# Designing a nanobody against a HigA family antidote protein

The target is an addiction module antidote protein of the HigA family, from Bacillota. Proteins of this family are the antitoxin partners in bacterial toxin-antitoxin systems.

Target sequence, possibly a single domain of the protein: MLHRENQTKQYHTSSAADLLKEVMDYYDITQADLAERIGVSQKNISDILNRKRYLTEVLVIRIEKVMGISSKLLLSLDSNYKLQLAEQDSNTTTET

The starting binder, a nanobody of 112 residues: EVQLVESGGGLVQAGGSLRLSCVASGIILSPLLQAWYRQPPGNERDWVATIFKEQPYYADSVKGRFTVSRDNAKNTLYLQMNSLEPEDTATYYCWDFSDKIWGQGTLVTVSS

Structure prediction before any mutation:
């Protein structure tokens, strides 16, 4: 386990993808099953879970219908995550 | 029979506090994912708060005023509501991911 994980008693898990990943792992929901239920490719789900792309408004609504997880929660997690990334980028660009 | 039973609602003046309880029977609340929702009169059900593992998350409209918690030993989910506003008037429902069922709700009325 990385040293940063030992310090990450954070209020928020990092992103919507992080929450989805943990829920799917706990309840044995496969990427293939979720992809089929919400009408997207398994590659699309994989890209979302690996943070290569963000959930869209349409997809969070479909996830809420299928899984019951609030679409507003998912959007809020990604909004906060994007803000944290922007803050880090702003701080680092002033140095180099 | 699987049931979620909310309680603790009532009439309260603006600025007041209430504590809602949601007791599960027929299932054990998982240590992973539960939430509170509310349905204002004549409106759709709206998300209020989620507890994921031990981490709370809140809608912007309630952040700083509401606190969600879970007591696994009592199989109960709680919502502490402080600094209540008339806009918080709604029927409040608890939700558990495992069975995706809703209770009957508990009515909270906040008078101005």
């Amino acid at each position: 386990m990385l040293h940063r994980e030992n310090q990450t008693k954070q209020y928020h898990t990092s992103s919507a993808a992080d929450l989805l990943k943990e829920v799917m792992d706990y309840y044995d929901i496969t990427q293939a099953d979720l992809a089929e239920r919400i009408g997207v490719s398994q590659k699309n789900i994989s890209d979302i879970l690996n943070r290569k792309r963000y959930l869209t408004e349409v997809l969070v609504i479909r996830i809420e219908k299928v899984m019951g997880i609030s679409s507003k929660l998912l959007l809020s997690l990604d909004s906060n995550y994007k803000l944290q990334l922007a803050e880090q980028d702003s701080n680092t660009t002033t140095e180099t | 029979e699987v049931q979620l039973v909310e309680s603790g609602g009532g009439l309260v003046q603006a600025g007041g506090s209430l504590r809602l309880s949601c007791v599960a029977s027929g299932i054990i609340l998982s240590p992973l994912l539960q939430a509170w929702y509310r349905q204002p009169p004549g409106n759709e059900r709206d998300w209020v708060a989620t507890i994921f593992k031990e981490q709370p998350y809140y809608a912007d409209s309630v952040k700083g005023r509401f606190t969600v918690s879970r007591d696994n030993a009592k199989n109960t989910l709680y919502l502490q509501m402080n600094s209540l506003e008339p806009e918080d008037t709604a029927t409040y429902y608890c939700w558990d991911f495992s069975d995706k069922i809703w209770g009957q709700g508990t009515l909270v009325t906040v008078s101005s």

The site was largely helical. One side included Leu19, Glu22, Val23, Tyr26 and Tyr27, while the other ran from Met67 through a loop at Gly68, Ile69 and Ser70 to Lys72, Leu73 and Leu77. Residues are numbered sequentially along each chain, not by an antibody scheme.

All structures and binding effects described here were computed, and none was measured. Each trial altered the best design so far, called the incumbent, and was compared with it. Substituted residues always belong to the binder.

Trial 1. Three substitutions came together: Pro31 to Arg in CDR1, Phe52 to Leu in CDR2 and Phe97 to Trp in CDR3. Pro31 had rested on the target's Tyr26, Phe52 on Leu19, Glu22 and Val23, and Phe97 among Val23, Tyr27, Ile29, Met67 and Ile69. The variant scored far below the incumbent. No reliable binding pose emerged, and with all three loops altered, no single substitution could be blamed.

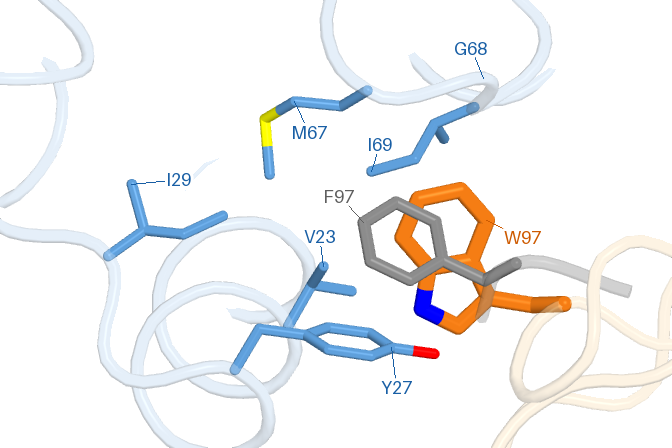
Phe97 to Trp near the target's Val23, Tyr27, Met67 and Ile69, with the old side chain in gray, the new one in orange and target residues in blue. Here and below, any dashes link polar atoms that lie close in one sampled model; the discussion ignores those that don't recur across predictions.

Trial 2. Phe52, whose ring lay across the target's Leu19, Glu22 and Val23, was changed to Val. This was expected to reduce affinity sharply. Valine touched only Leu19. It is hydrophobic too, but was probably too short to cover the same stretch of helix.

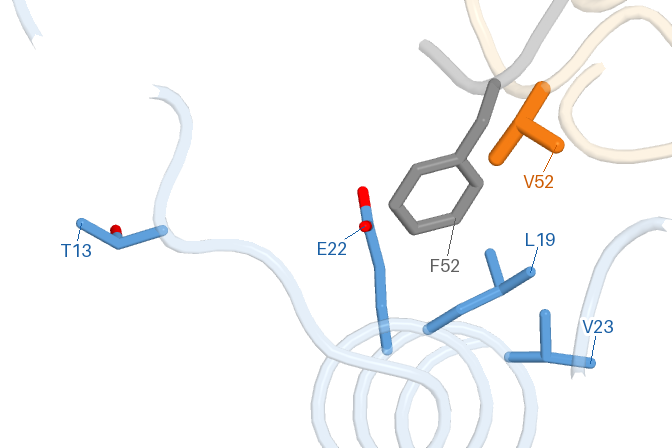
Phe52 to Val, with the target's Leu19, Glu22 and Val23.

Trial 3. In CDR1, Leu32 to Phe replaced a side chain nestled against the target's Val23, Tyr26 and Tyr27. The result scored below the incumbent. The ring kept Tyr26 and reached Glu22 but gave up Val23 and Tyr27, suggesting that the extra bulk fitted poorly here.

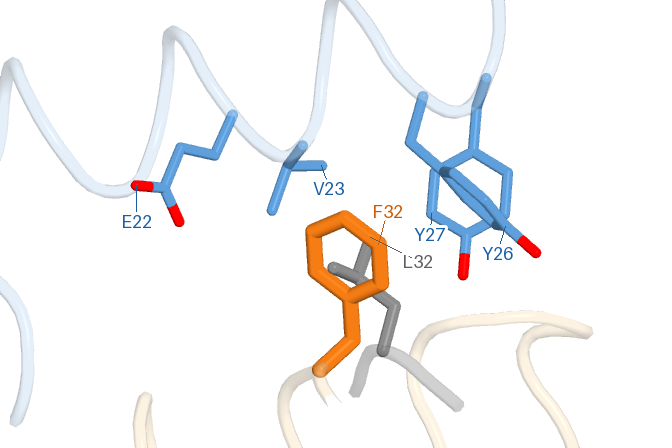
Leu32 to Phe beside the target's Glu22, Val23, Tyr26 and Tyr27.

Trial 4. Phe97 to His altered the CDR3 residue that contacted the target's Val23, Tyr27, Ile29, Met67 and Ile69. A large reduction in affinity was predicted. Histidine stayed against Tyr27 and formed a hydrogen bond to the backbone of Met67, but lost Val23, Ile29 and Ile69. The binder's Lys100 also came away from Met67. The new bond apparently could not repay the loss of so much nonpolar packing.

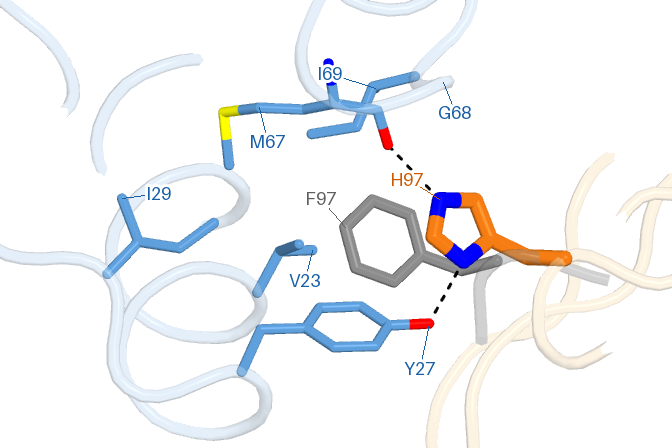
Phe97 to His among the target's Val23, Tyr27, Ile29, Met67 and Ile69.

Trial 5. Phe52 to Leu was tried alone, at the position facing the target's Leu19, Glu22 and Val23. It scored below the incumbent, though by less than valine had. Leucine held Leu19 and Glu22 and missed Val23. The order of Phe, then Leu, then Val suggested that this position rewarded reach and nonpolar surface.

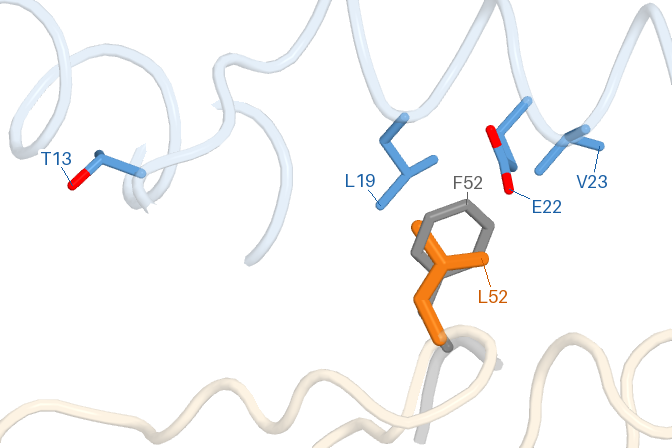
Phe52 to Leu, with the target's Leu19, Glu22 and Val23.

Trial 6. Thr50, a CDR2 residue lying against the target's Leu73, became Val, which swapped a hydroxyl for a methyl group. The design scored far below the incumbent. Valine still touched Leu73, but the nanobody shifted: its Leu32 left Tyr27, Trp47 left Ser70 and Trp95 left Gly68, while contacts appeared with the target's Ser14, Leu19 and Glu22. The local contact did not explain why so small a change moved the pose.

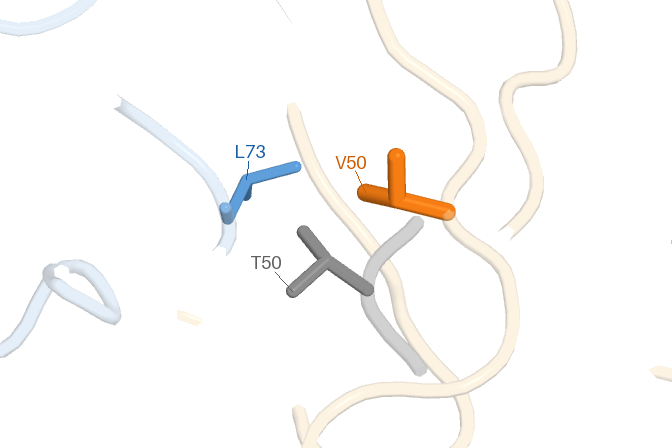
Thr50 to Val next to the target's Leu73.

Trial 7. Tyr57 to Ser removed a CDR2 ring that had leaned on the target's Leu73 and Leu77. The variant scored about level with the incumbent and was not kept. Serine hardly reached either leucine, but the binder's Ser30, Leu32 and Leu33 picked up contacts with Tyr26, Glu22 and Leu19, respectively. Either these made up the difference or the ring had contributed little.

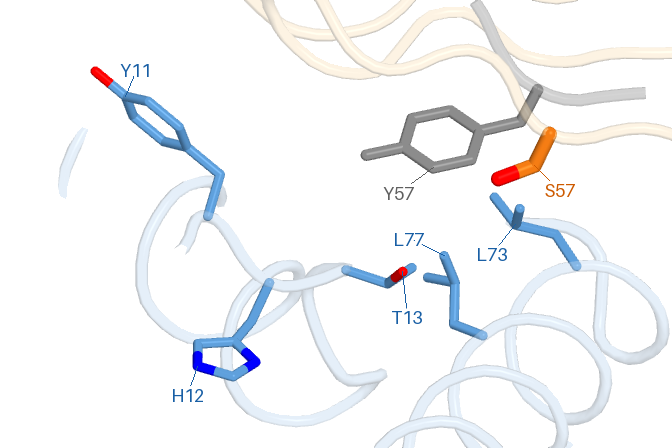
Tyr57 to Ser, with the target's Tyr11, Leu73 and Leu77.

Trial 8. Phe97 to Leu put an aliphatic side chain where the ring had met the target's Val23, Tyr27, Ile29, Met67 and Ile69. The substitution was expected to reduce affinity. In a shifted pose, leucine packed against Val23, Tyr26 and Tyr27, and its backbone made a hydrogen bond to Tyr27. The binder's Leu32 lost both tyrosines and Trp95 lost Gly68, while new contacts formed with Ser14, Asp18 and Glu22. Unlike phenylalanine, leucine did not span the gap from Tyr27 to Met67, which may have let the binder slide.

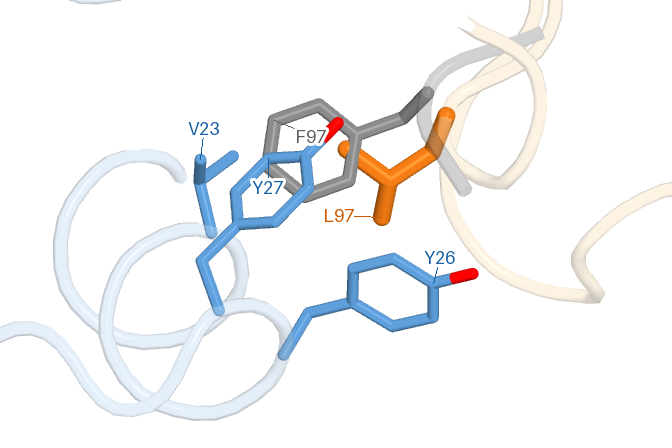
Phe97 to Leu near the target's Val23, Tyr26 and Tyr27, with the old binder laid onto the new pose.

Trial 9. Gln55 in CDR2, which only grazed the target's Gln10, Tyr11 and His12, was replaced by Arg. This design scored above the incumbent and took its place. Arginine formed a salt bridge with the target's Glu22. Its length and positive charge probably turned an almost idle position into a useful one. In the new model, the binder's Phe52 lay on Glu22, Val23 and Tyr26.

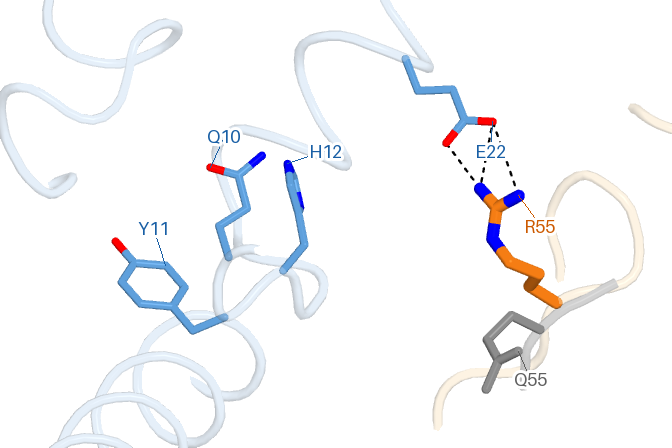
Gln55 to Arg, with the target's Gln10, Tyr11, His12 and Glu22.

Trial 10. Lys53 to Pro and Arg55 to Phe in CDR2 were combined with Ser98 to Gly in CDR3. Both basic residues had formed salt bridges with the target's Glu22, Lys53 had also packed against Glu22 and Tyr26, and Ser98 had just brushed Tyr27. Together the substitutions were expected to reduce affinity. Phe55 found Tyr11, while Pro53 and Gly98 made only marginal contact. Losing both salt bridges was a plausible cause, although proline and glycine could also have changed how the loops behaved.

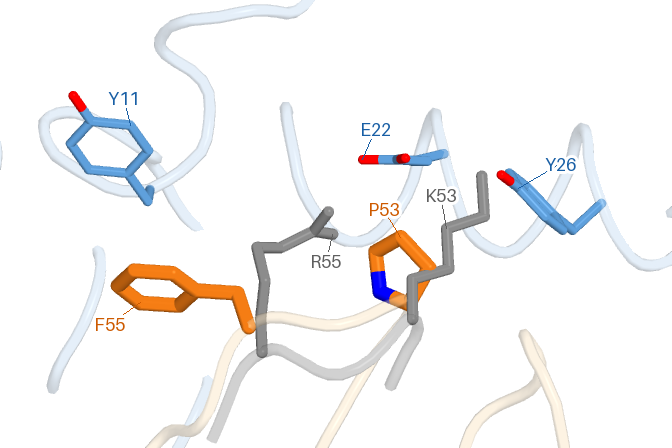
Lys53 to Pro and Arg55 to Phe around the target's Tyr11, Glu22 and Tyr26.

Trial 11. Phe52 to Ser placed a small polar residue where the ring had covered the target's Glu22, Val23 and Tyr26. The score fell far below the incumbent's. The complex could not be modelled with confidence, consistent with Phe52 serving as a hydrophobic anchor.

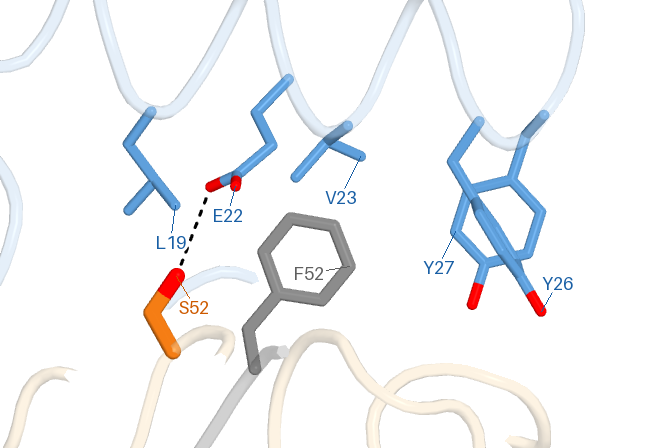
Phe52 to Ser facing the target's Leu19, Glu22, Val23 and Tyr26.

Trial 12. Leu32 to Ala and Leu33 to Phe in CDR1 accompanied Phe97 to Arg in CDR3. Leu32 had touched the target's Tyr26 and Tyr27, the backbone of Leu33 had hydrogen-bonded to Tyr27, and Phe97 had contacted Val23, Tyr27, Ile29, Met67 and Ile69. The combination was expected to enhance affinity, and it became the incumbent. Ala32 retained Tyr26, while Phe33 kept the backbone bond and packed against Val23, Tyr27 and Ile69. Arg97 lay along Tyr27 and Met67 and bonded to the Met67 backbone. Elsewhere, the binder's Tyr37 lost its hydrogen bond to Gly68, and Lys100 left Met67 and sat near the target's Arg37. Phe33 seemed to take over much of the old packing of Phe97, which would explain why a polar residue at 97 was tolerated here when histidine alone was not. None of the three substitutions was tested separately.

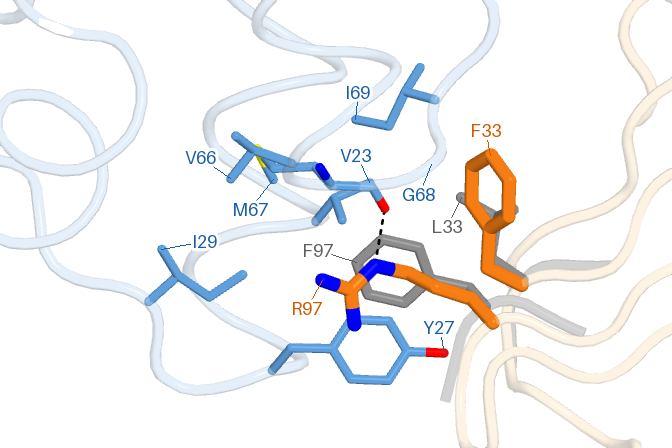
Phe97 to Arg and Leu33 to Phe, with the target's Val23, Tyr27, Met67 and Ile69.

Trial 13. Phe33 to Glu exchanged the ring lying against the target's Val23, Tyr27 and Ile69 for an acidic side chain. Predicted affinity dropped steeply, and no dependable pose was found. A carboxylate is costly to bury against nonpolar residues, so this patch likely needed hydrophobic cover.

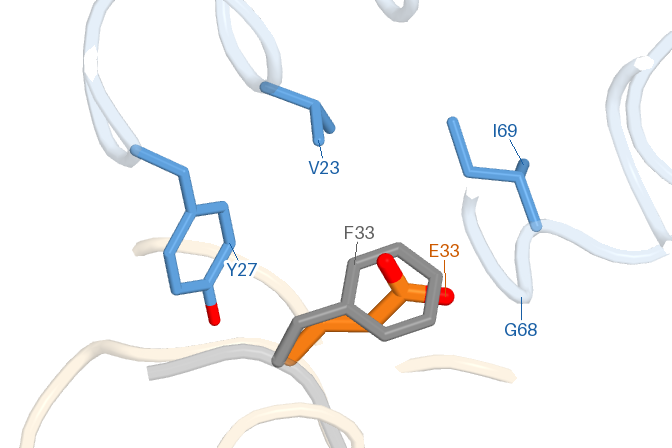
Phe33 to Glu by the target's Val23, Tyr27 and Ile69.

Trial 14. The substitutions were Ala32 to Phe, Phe52 to Leu and Ser98 to Pro. In the incumbent, Ala32 touched the target's Tyr26, Phe52 covered Glu22, Val23 and Tyr26, and Ser98 made a hydrogen bond to Tyr27. The variant scored far below that design. Phe32 spread over Glu22, Val23, Tyr26 and Tyr27, Leu52 touched Leu19 and Glu22, and Pro98 met Tyr27 without the hydrogen bond. Meanwhile, the binder's Pro31 lost Tyr26, and Phe33 lost both its packing and its bond with Tyr27. The ring at 32 may have crowded out its neighbors, but the three effects could not be separated.

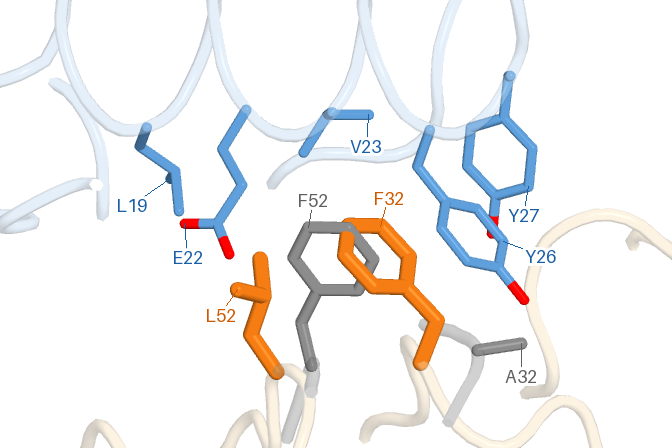
Phe52 to Leu and Ala32 to Phe along the target's Leu19, Glu22, Val23, Tyr26 and Tyr27.

Trial 15. Phe52 to Tyr, Tyr57 to Trp and Ser98 to Tyr each enlarged a side chain. Phe52 had faced the target's Glu22, Val23 and Tyr26, Tyr57 had rested on Leu19, Leu73 and Leu77, and Ser98 had bonded to Tyr27. The set was expected to reduce affinity greatly. It gave no trustworthy pose, so crowding remained only a guess at the cause.

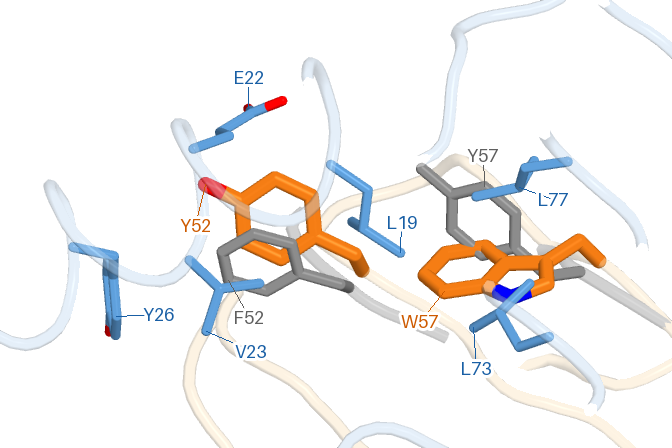
Phe52 to Tyr and Tyr57 to Trp near the target's Leu19, Val23, Tyr26, Leu73 and Leu77, with the variant laid onto the earlier design's pose.

Trial 16. Phe52 to Asn was joined by Arg97 to Gly and Lys100 to Pro. Phe52 had packed against the target's Glu22, Val23 and Tyr26, Arg97 had engaged Tyr27 and Met67, and Lys100 had been close to the like-charged Arg37. This design scored far below the incumbent, and its placement on the target was uncertain. A polar residue at 52 echoed the serine result, though the two CDR3 substitutions may have contributed as well.

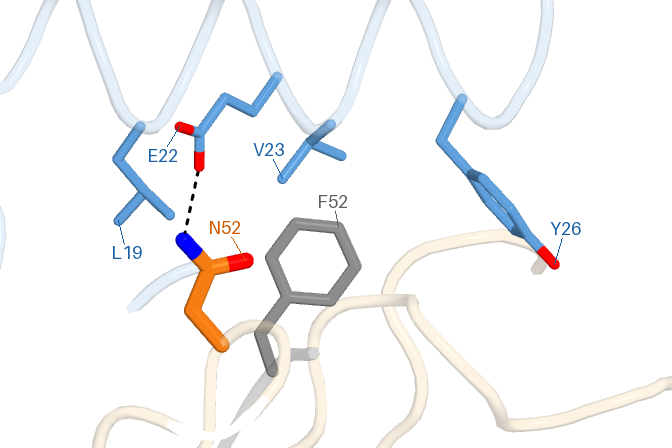
Phe52 to Asn, with the target's Leu19, Glu22, Val23 and Tyr26.

Trial 17. Lys100, the CDR3 residue whose positive charge sat near the target's Arg37, was changed to Trp. The variant scored above the incumbent and replaced it. Tryptophan packed against Val66, Met67 and Gly68. It probably helped both by removing a repulsion and by laying a broad ring on uncharged surface.

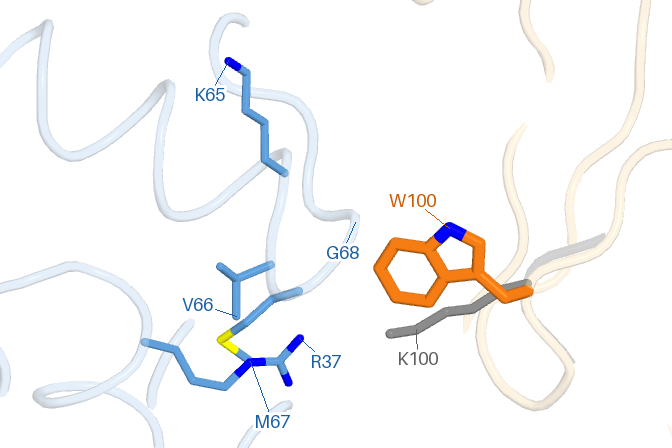
Lys100 to Trp beside the target's Arg37, Val66, Met67 and Gly68.

The best design came from trial 17 and carried Leu32 to Ala, Leu33 to Phe, Gln55 to Arg, Phe97 to Arg and Lys100 to Trp. It scored far above the starting nanobody, and its interface was predicted with confidence.

Its sequence: EVQLVESGGGLVQAGGSLRLSCVASGIILSPAFQAWYRQPPGNERDWVATIFKERPYYADSVKGRFTVSRDNAKNTLYLQMNSLEPEDTATYYCWDRSDWIWGQGTLVTVSS

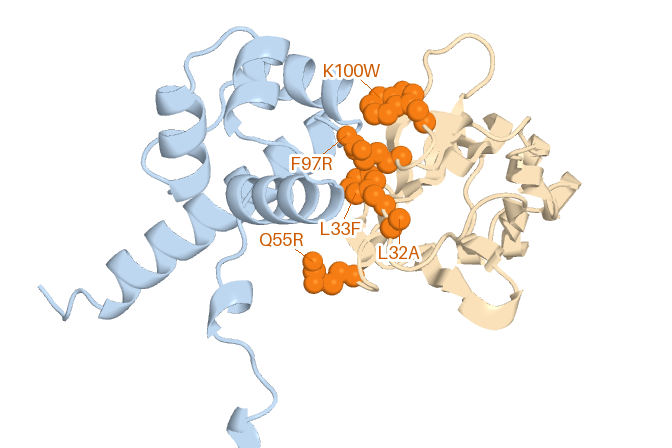
The whole final complex, with the target in pale blue, the binder in pale orange and the side chains that differ from the start as orange spheres.

For this target, the predictions favored hydrophobic cover over Val23, Tyr26, Tyr27 and Ile69, supplied chiefly by the binder's Phe52 and Phe33. Phenylalanine at 52 did better than every replacement tried, and Arg97, which bonded to the backbone of the target's Met67, was favored in the company of Phe33 and Ala32. Around that core, the predictions preferred a long basic residue at 55 to pair with the target's Glu22, and tryptophan over lysine at 100 to cover Val66 through Gly68.

On the other side of the site, the binder's Asp46 paired with Lys72, and Trp47 and Thr50 rested on Leu73. Thr50 was best left alone, whereas the ring at 57 appeared dispensable in the starting design. The predictions argued against smaller or polar residues at 52, an acid at 33, a bulky ring at 32, and giving up the packing of Phe97 without another side chain to take its place.